# Designing an antibody against Dictyostelium mL53

The target is the large ribosomal subunit protein mL53 from Dictyostelium: MREKLNLLAKLKSVVYKFDPLNPNTRSIRSFIPLTTCKRSRQLAPECSISFDLGPQNTSPVIDIKFVNGTEKSIKTDTLELMSIVESIELLKKSIRIEEIEKMKTTETTLQDILQPVNKKKDTGAKANR

The starting binder is an antibody Fv: VH: EVQLVESGGGLVQPGGSLRLSCAASEFSIANSEMSWVRQAPGKGLEWVSVIDDDGNTYYADSVKGRFTISRDNSKNTLYLQMNSLRAEDTGVYYCARLFMRGLLYWGQGTLVTVSS VL: DIQMTQSPSSLSASVGDRVTITCQASQDIDLNLNWYQQKPGKAPKLLIFDANLMLTGVPSRFSASGSGTDFTFTISSLQPEDIATYYCHQSYSDPQTFGQGTRLEIK

This is the structural model for those sequences.
Amino acid sequence: MREKLNLLAKLKSVVYKFDPLNPNTRSIRSFIPLTTCKRSRQLAPECSISFDLGPQNTSPVIDIKFVNGTEKSIKTDTLELMSIVESIELLKKSIRIEEIEKMKTTETTLQDILQPVNKKKDTGAKANR
Amino acid sequence: EVQLVESGGGLVQPGGSLRLSCAASEFSIANSEMSWVRQAPGKGLEWVSVIDDDGNTYYADSVKGRFTISRDNSKNTLYLQMNSLRAEDTGVYYCARLFMRGLLYWGQGTLVTVSS
Amino acid sequence: DIQMTQSPSSLSASVGDRVTITCQASQDIDLNLNWYQQKPGKAPKLLIFDANLMLTGVPSRFSASGSGTDFTFTISSLQPEDIATYYCHQSYSDPQTFGQGTRLEIK
Repeated sequence: MREKLNLLAKLKSVVYKFDPLNPNTRSIRSFIPLTTCKRSRQLAPECSISFDLGPQNTSPVIDIKFVNGTEKSIKTDTLELMSIVESIELLKKSIRIEEIEKMKTTETTLQDILQPVNKKKDTGAKANR
Repeated sequence: EVQLVESGGGLVQPGGSLRLSCAASEFSIANSEMSWVRQAPGKGLEWVSVIDDDGNTYYADSVKGRFTISRDNSKNTLYLQMNSLRAEDTGVYYCARLFMRGLLYWGQGTLVTVSS
Repeated sequence: DIQMTQSPSSLSASVGDRVTITCQASQDIDLNLNWYQQKPGKAPKLLIFDANLMLTGVPSRFSASGSGTDFTFTISSLQPEDIATYYCHQSYSDPQTFGQGTRLEIK
């Protein structure tokens, strides 16, 4: 509840997929207002929110696309509200760590290209660097 | 697929009465907020009435006291009883189901003509 | 009662044009505004609800924004199949009300 402001951060899109008639949708319905409230949308106006509603959605799912292009799906039918929140925030943290590691790898690769040919003293591109 | 099928429209004289039906499939009207919306020929949409999931009913001022929205849960059917009909009540009557305060599912409408 | 003033009442535009329809509420309705498309002889179809929440299957060229009293519906690049009448609808309080509609035509 208190994290509604941060839930859309780092997200490019959220798609809520469920059957409005299915009793199995309590958690996804409780989560929706945390992202659709006025403050959340004003603070993340670039994040699109859409709804795929109908009987084809036998299991309630939240499809998330992050600003870096990563996509994740969260099945909500067995999750409590706070578990959904924690899942999203954990995914954001995981993606940020991967982005940091890619930056380090790219920088190292560029440095390797610029190094003298005599880099045999240095180990190859392995973990002992 | 969700379906809403209206029936009971027709030609009626001013002062007359008519009862519209809206048969629902794929969901229970007992747990739904349901609405009637009408449209006079060549005109815009006009909200008529709503019944919420608790059974509370609300009406547009233009129909209050003359129209009654109700439902029969055993038949999964929404009704609109229209009394003291006037020429300005002429139009296509749609039933619709709300989701998050938007009218998500609509029927195809039934025509009511109030004319001498 | 809340009055909804929709502008323009009719609009002619060419394929590919950006189309903008506005809706003004007579009092603050927060985000409780919905947009519908109605093609001739058909029931209305909900496109956008609660100001800017989209249903899937609605083309990405459609968008909406606004809160409080001023709301905007936009088609970024008009297509022939977008010929219809568009309505705004407040669902903040009963009696609920529609705008008078905007009839959209191709030049």

The target site combines strand residues, including F18 and I49 to L53, with loop residues P20 and L21 and the helical residues I32, T36, K38 and R41. At the start, light CDR-L2 makes backbone hydrogen bonds to target I49 and F51, while heavy F99 and M100 rest on nonpolar side chains. Light D30 and D50 form salt bridges with target K38 and R41, respectively.

Numbering is sequential along each chain, without a standard antibody scheme. All structures and binding outcomes here come from computation, not experiment. Each design is compared with the incumbent, the best design so far.

## The base of CDR-H3 and the CDR-L2 loop

What does heavy R97L do at the base of CDR-H3? It is predicted to boost binding. The arginine only grazes target L21, whereas leucine packs against it, and heavy L104 gains contact with target L53. A nonpolar side chain probably suits this hydrophobic patch better than a charged one. This design becomes the incumbent.

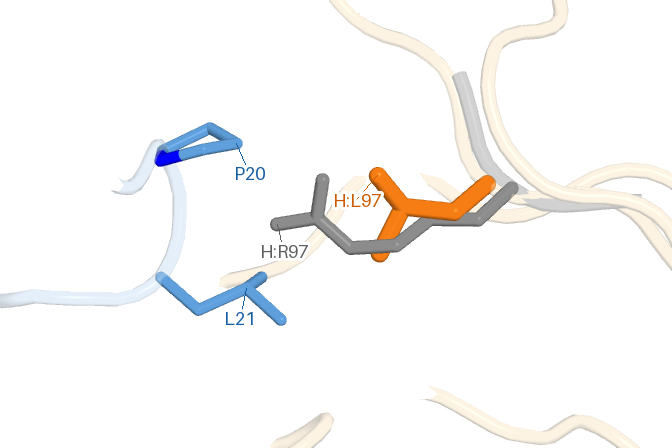
Heavy R97L beside target P20 and L21, with the old side chain gray, the new one orange and target residues blue. Throughout, dashed lines are the polar contacts of just the one model drawn; some don't hold up in repeat predictions, and the text doesn't count them.

How does light D50M fare in CDR-L2? Predicted binding is sharply reduced, so aspartate stays. The backbone hydrogen bond to target R41 survives, but the salt bridge to it disappears. The cost need not come from losing the charge, since a long, nonpolar methionine may itself fit poorly beside the arginine.

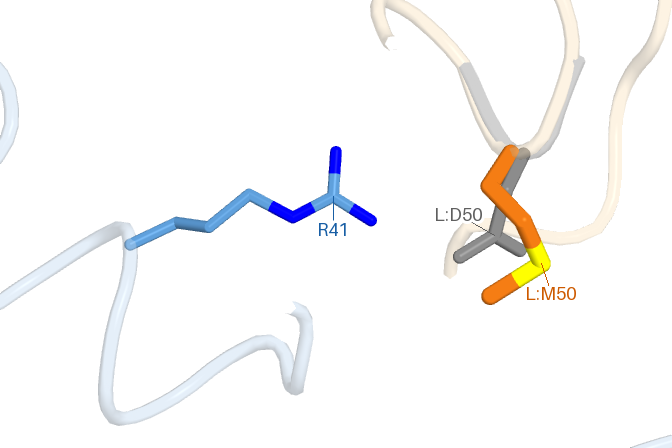
Light D50M near target R41.

What follows from light L55Y, further along the loop? It underperforms badly in silico and is dropped. Leucine contacts target L53, and tyrosine reaches both that residue and target F51. Heavy F99 also picks up target R29, but heavy L104 loses target L53. The tyrosine may disturb the surrounding packing enough to outweigh what it adds.

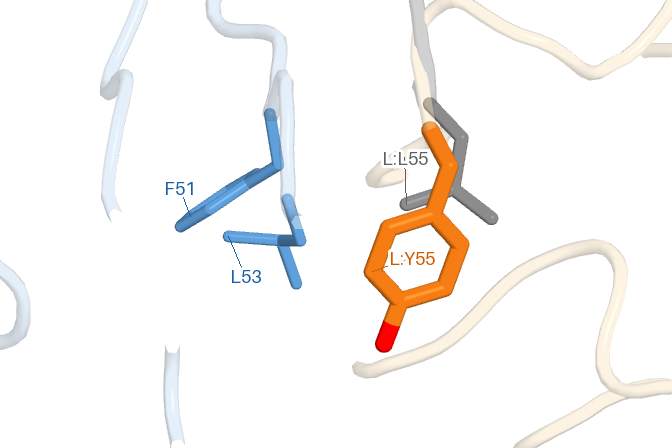
Light L55Y with target F51 and L53.

And light L55F, the same ring without a hydroxyl? It is predicted to be neutral, and the incumbent keeps its leucine. Phenylalanine, like tyrosine, contacts target F51 as well as target L53. The comparison suggests that a ring fits here and that tyrosine's hydroxyl is the liability.

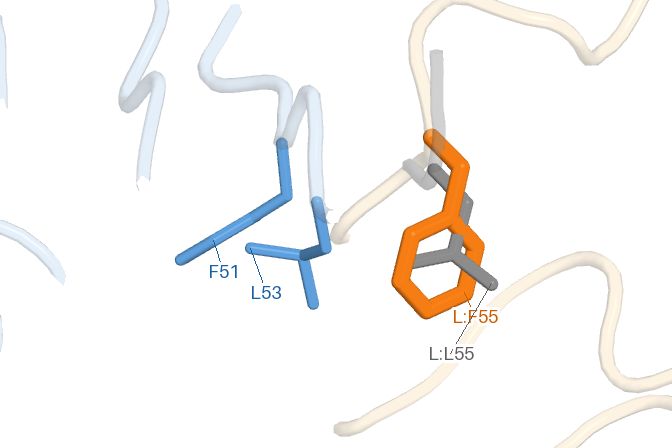
Light L55F with target F51 and L53.

## The heavy-chain loops

What is the effect of heavy M100T in CDR-H3? The substitution is predicted to be strongly deleterious and is not kept. Methionine lies against target I32 and F51, while threonine holds no stable contact with the target. Its short, partly polar side chain probably cannot reach this hydrophobic pair.

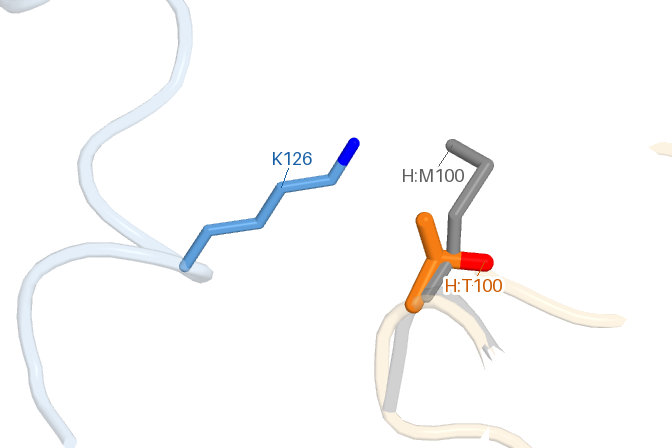
Heavy M100T, drawn with target K126.

How does the same loop respond to heavy L104W? The design falls far behind the incumbent in silico, so leucine remains. Leucine packs against target L53, but with tryptophan the complex cannot be modelled reliably. Crowding by the large indole is plausible, though the new contacts are unknown.

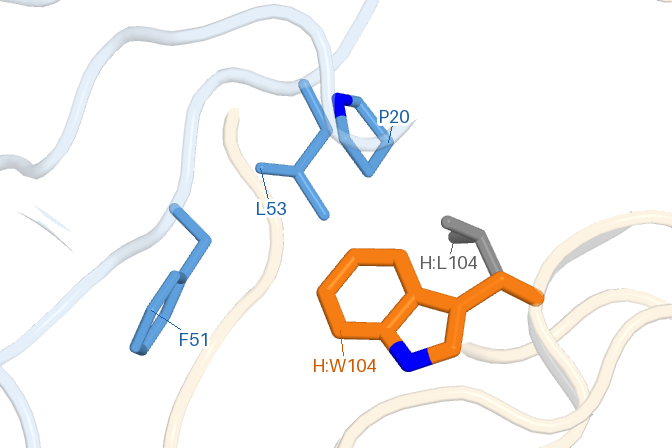
Heavy L104W, overlaid on the incumbent's pose, near target P20, F51 and L53.

What about heavy F27W in CDR-H1? Predicted binding is improved, and this design takes over as the incumbent. Both rings rest on target L21, and no new partner appears, so the contacts do not explain the gain.

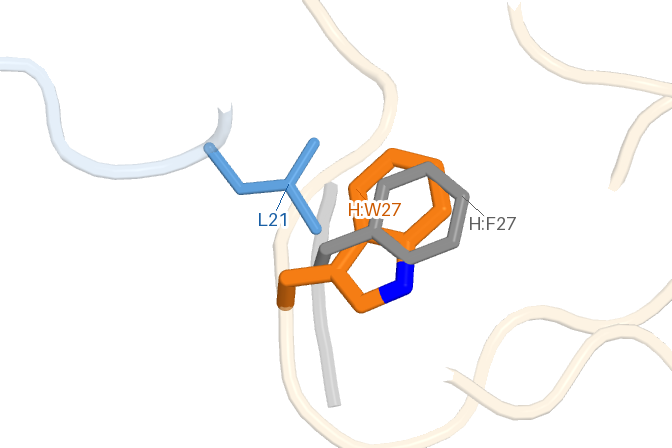
Heavy F27W beside target L21.

## Around target R41 and L21

Does light L53I matter in the middle of CDR-L2? It is predicted to diminish binding greatly and is set aside. Isoleucine touches the same target residues as leucine: T36, R41, I49 and F51. The contacts alone give no reason for the drop, but branching closer to the backbone may spoil a snug fit.

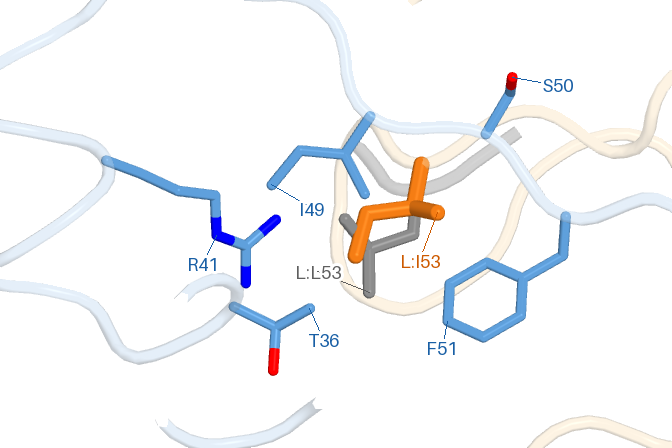
Light L53I among target T36, R41, I49, S50 and F51.

What happens with heavy W27S, which trades a large ring for a small polar group? It outperforms the incumbent in silico and replaces it. Serine still touches target L21, as tryptophan does. Since both rank above the original phenylalanine, neither size nor hydrophobicity gives a simple rule, and the reason remains unclear.

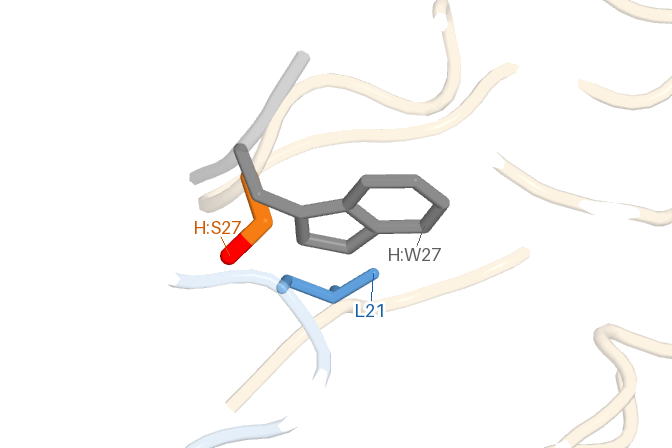
Heavy W27S beside target L21.

How does light D50G, with no side chain at all, compare? Predicted binding is essentially unchanged, and aspartate is retained. Glycine keeps the backbone hydrogen bond to target R41 and gives up the salt bridge, just as methionine does. The salt bridge therefore appears dispensable, and methionine's penalty more likely reflects its bulk or nonpolar character.

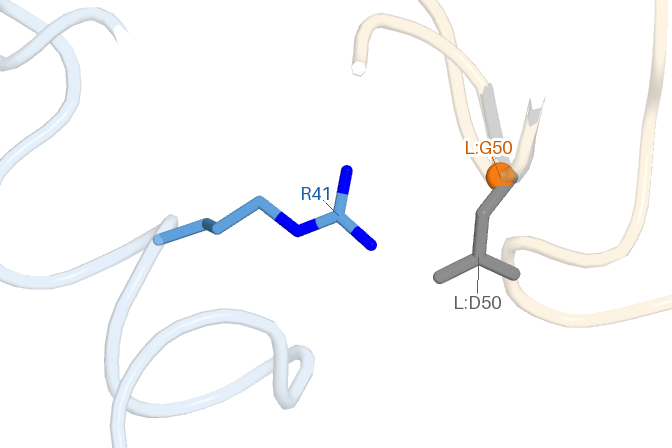
Light D50G near target R41.

## The side chains around target F51

What does heavy F99Y do in CDR-H3? It is predicted to be deleterious, so the incumbent stands. Phenylalanine contacts target F18, P20, F51 and L53, and tyrosine keeps all but F51. Elsewhere, heavy E1, V2 and Y105 lose their contacts with target P55, L21 and P20, respectively. Accommodating a hydroxyl in this nonpolar cluster may shift the heavy chain on the target.

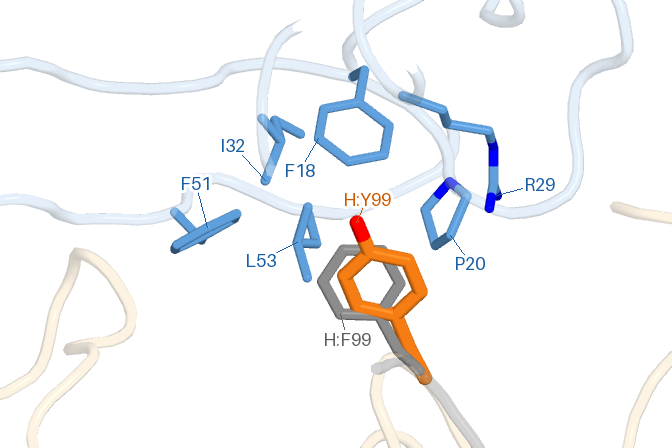
Heavy F99Y among target F18, P20, R29, I32, F51 and L53.

Where does light L53E leave the design? Predicted binding falls steeply, and the substitution is discarded. Leucine's contacts with target T36, R41, I49 and F51 give way to a complex with no dependable pose. Glutamate could in principle pair with target R41, but placing a charge against target I49 and F51 is probably costly.

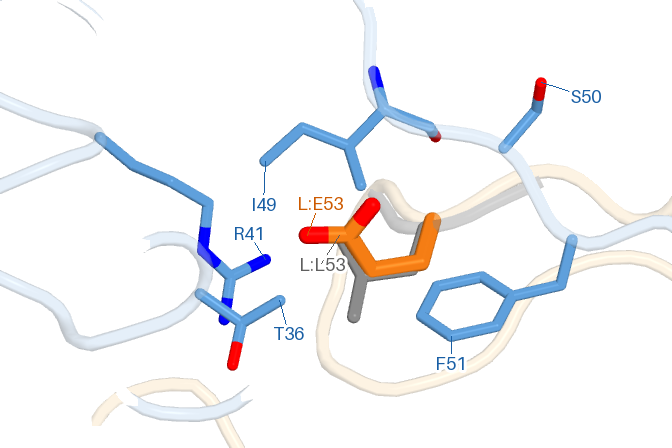
Light L53E, overlaid on the incumbent's pose, near target T36, R41, I49, S50 and F51.

And light L53W at the same position? It underperforms by a wide margin in silico, so leucine stays again. Tryptophan keeps target T36, R41 and F51 but loses I49, and light M54 loses its backbone hydrogen bond to that residue. New contacts from light L31 to target R41 and from light L55 to target F51 do not compensate. Together, the three substitutions suggest that this pocket selects for leucine's shape as well as its nonpolar character.

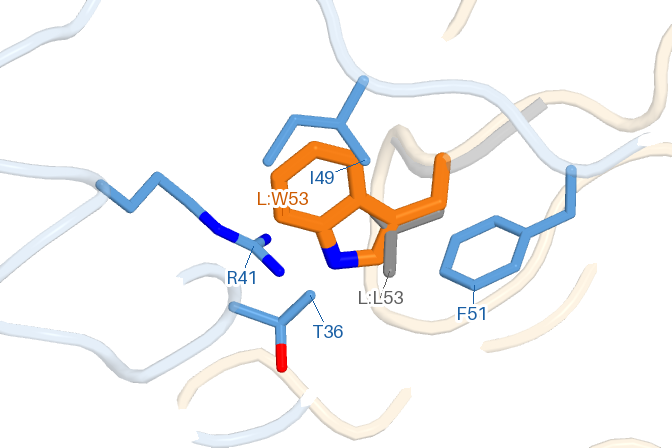
Light L53W among target T36, R41, I49 and F51.

## The rim of the interface and the strand edge

What comes of light L31D in CDR-L1? It is predicted to diminish binding markedly and is not carried forward. Leucine packs against target K38, whereas aspartate forms a salt bridge with target R41. The backbone hydrogen bond from light M54 to target I49 also goes. Nonpolar contact with the lysine may be worth more than another ion pair, especially with light D30 and D50 already supplying negative charge.

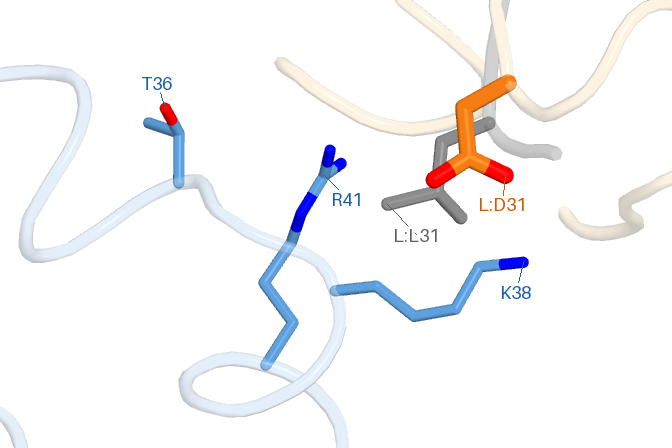
Light L31D near target T36, K38 and R41.

How does heavy S32R play out in CDR-H1? The design is level with the incumbent in silico, and serine stays. Serine scarcely reaches target L21, while arginine packs against it and hydrogen-bonds to the backbone of target P20 and L21. It also brings a positive charge close to target R29, and that repulsion may cancel the gains.

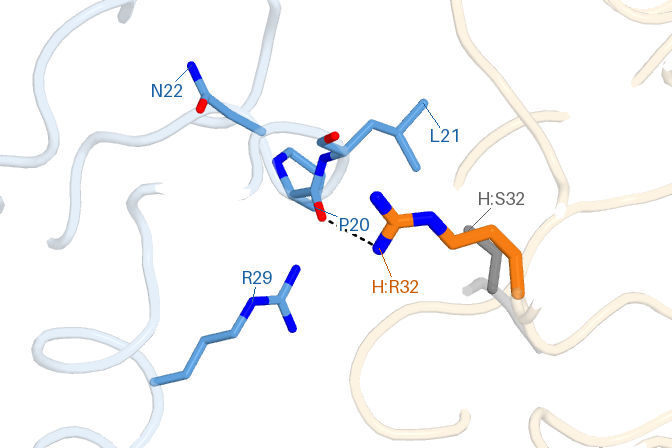
Heavy S32R near target P20, L21, N22 and R29.

What does light M54I change where CDR-L2 meets the target strand? It is predicted to be neutral, so methionine is kept. Methionine makes backbone hydrogen bonds with target I49 and F51, and isoleucine retains only the one with F51. Losing the bond to target I49 is thus unlikely, by itself, to explain the results for light L53W and L31D.

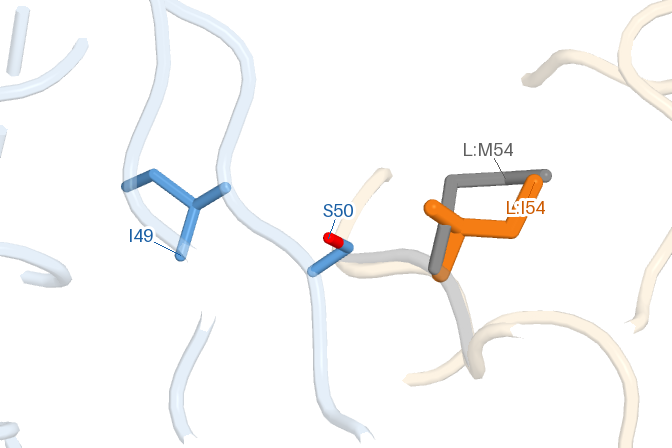
Light M54I beside target I49 and S50.

## What this target asks of a binder

The best design carries heavy F27S+R97L relative to the start, with position 27 reached by way of tryptophan. It far outperforms the starting antibody in silico, and its interface is modelled with confidence.

Its sequence is: VH: EVQLVESGGGLVQPGGSLRLSCAASESSIANSEMSWVRQAPGKGLEWVSVIDDDGNTYYADSVKGRFTISRDNSKNTLYLQMNSLRAEDTGVYYCALLFMRGLLYWGQGTLVTVSS VL: DIQMTQSPSSLSASVGDRVTITCQASQDIDLNLNWYQQKPGKAPKLLIFDANLMLTGVPSRFSASGSGTDFTFTISSLQPEDIATYYCHQSYSDPQTFGQGTRLEIK

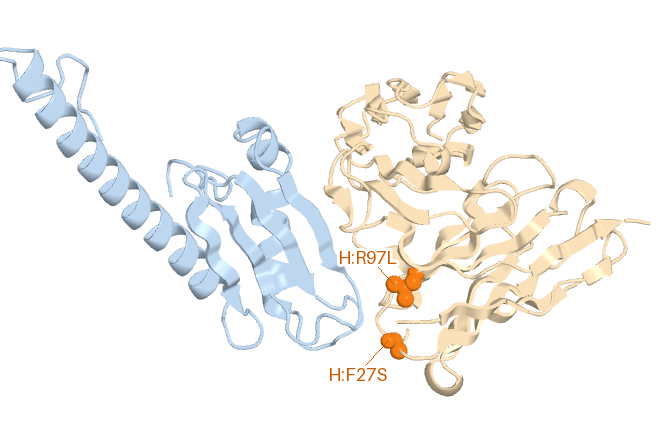
The final complex, with the target pale blue, the binder pale orange and the side chains that differ from the start as orange spheres.

The predictions favor well-fitted nonpolar side chains around target F51 and L53: leucine at light 53, phenylalanine at heavy 99, methionine at heavy 100, leucine at heavy 104, and leucine or phenylalanine at light 55. Every substitution tried at light 53 is strongly disfavored. Light M54 and T56 pair with the backbone of target F51, and isoleucine serves about as well at light 54.

Beside target L21, the predictions prefer leucine to arginine at heavy 97. Serine ranks highest at heavy 27, for reasons the contacts do not reveal. Near target K38 and R41, they favor leucine at light 31 and either aspartate or glycine at light 50.

They argue against tyrosine at heavy 99 or light 55, threonine at heavy 100, tryptophan at heavy 104, methionine at light 50 and aspartate at light 31. In these models, an extra salt bridge or hydrogen bond brings no assured gain, so preserving the nonpolar fit comes first.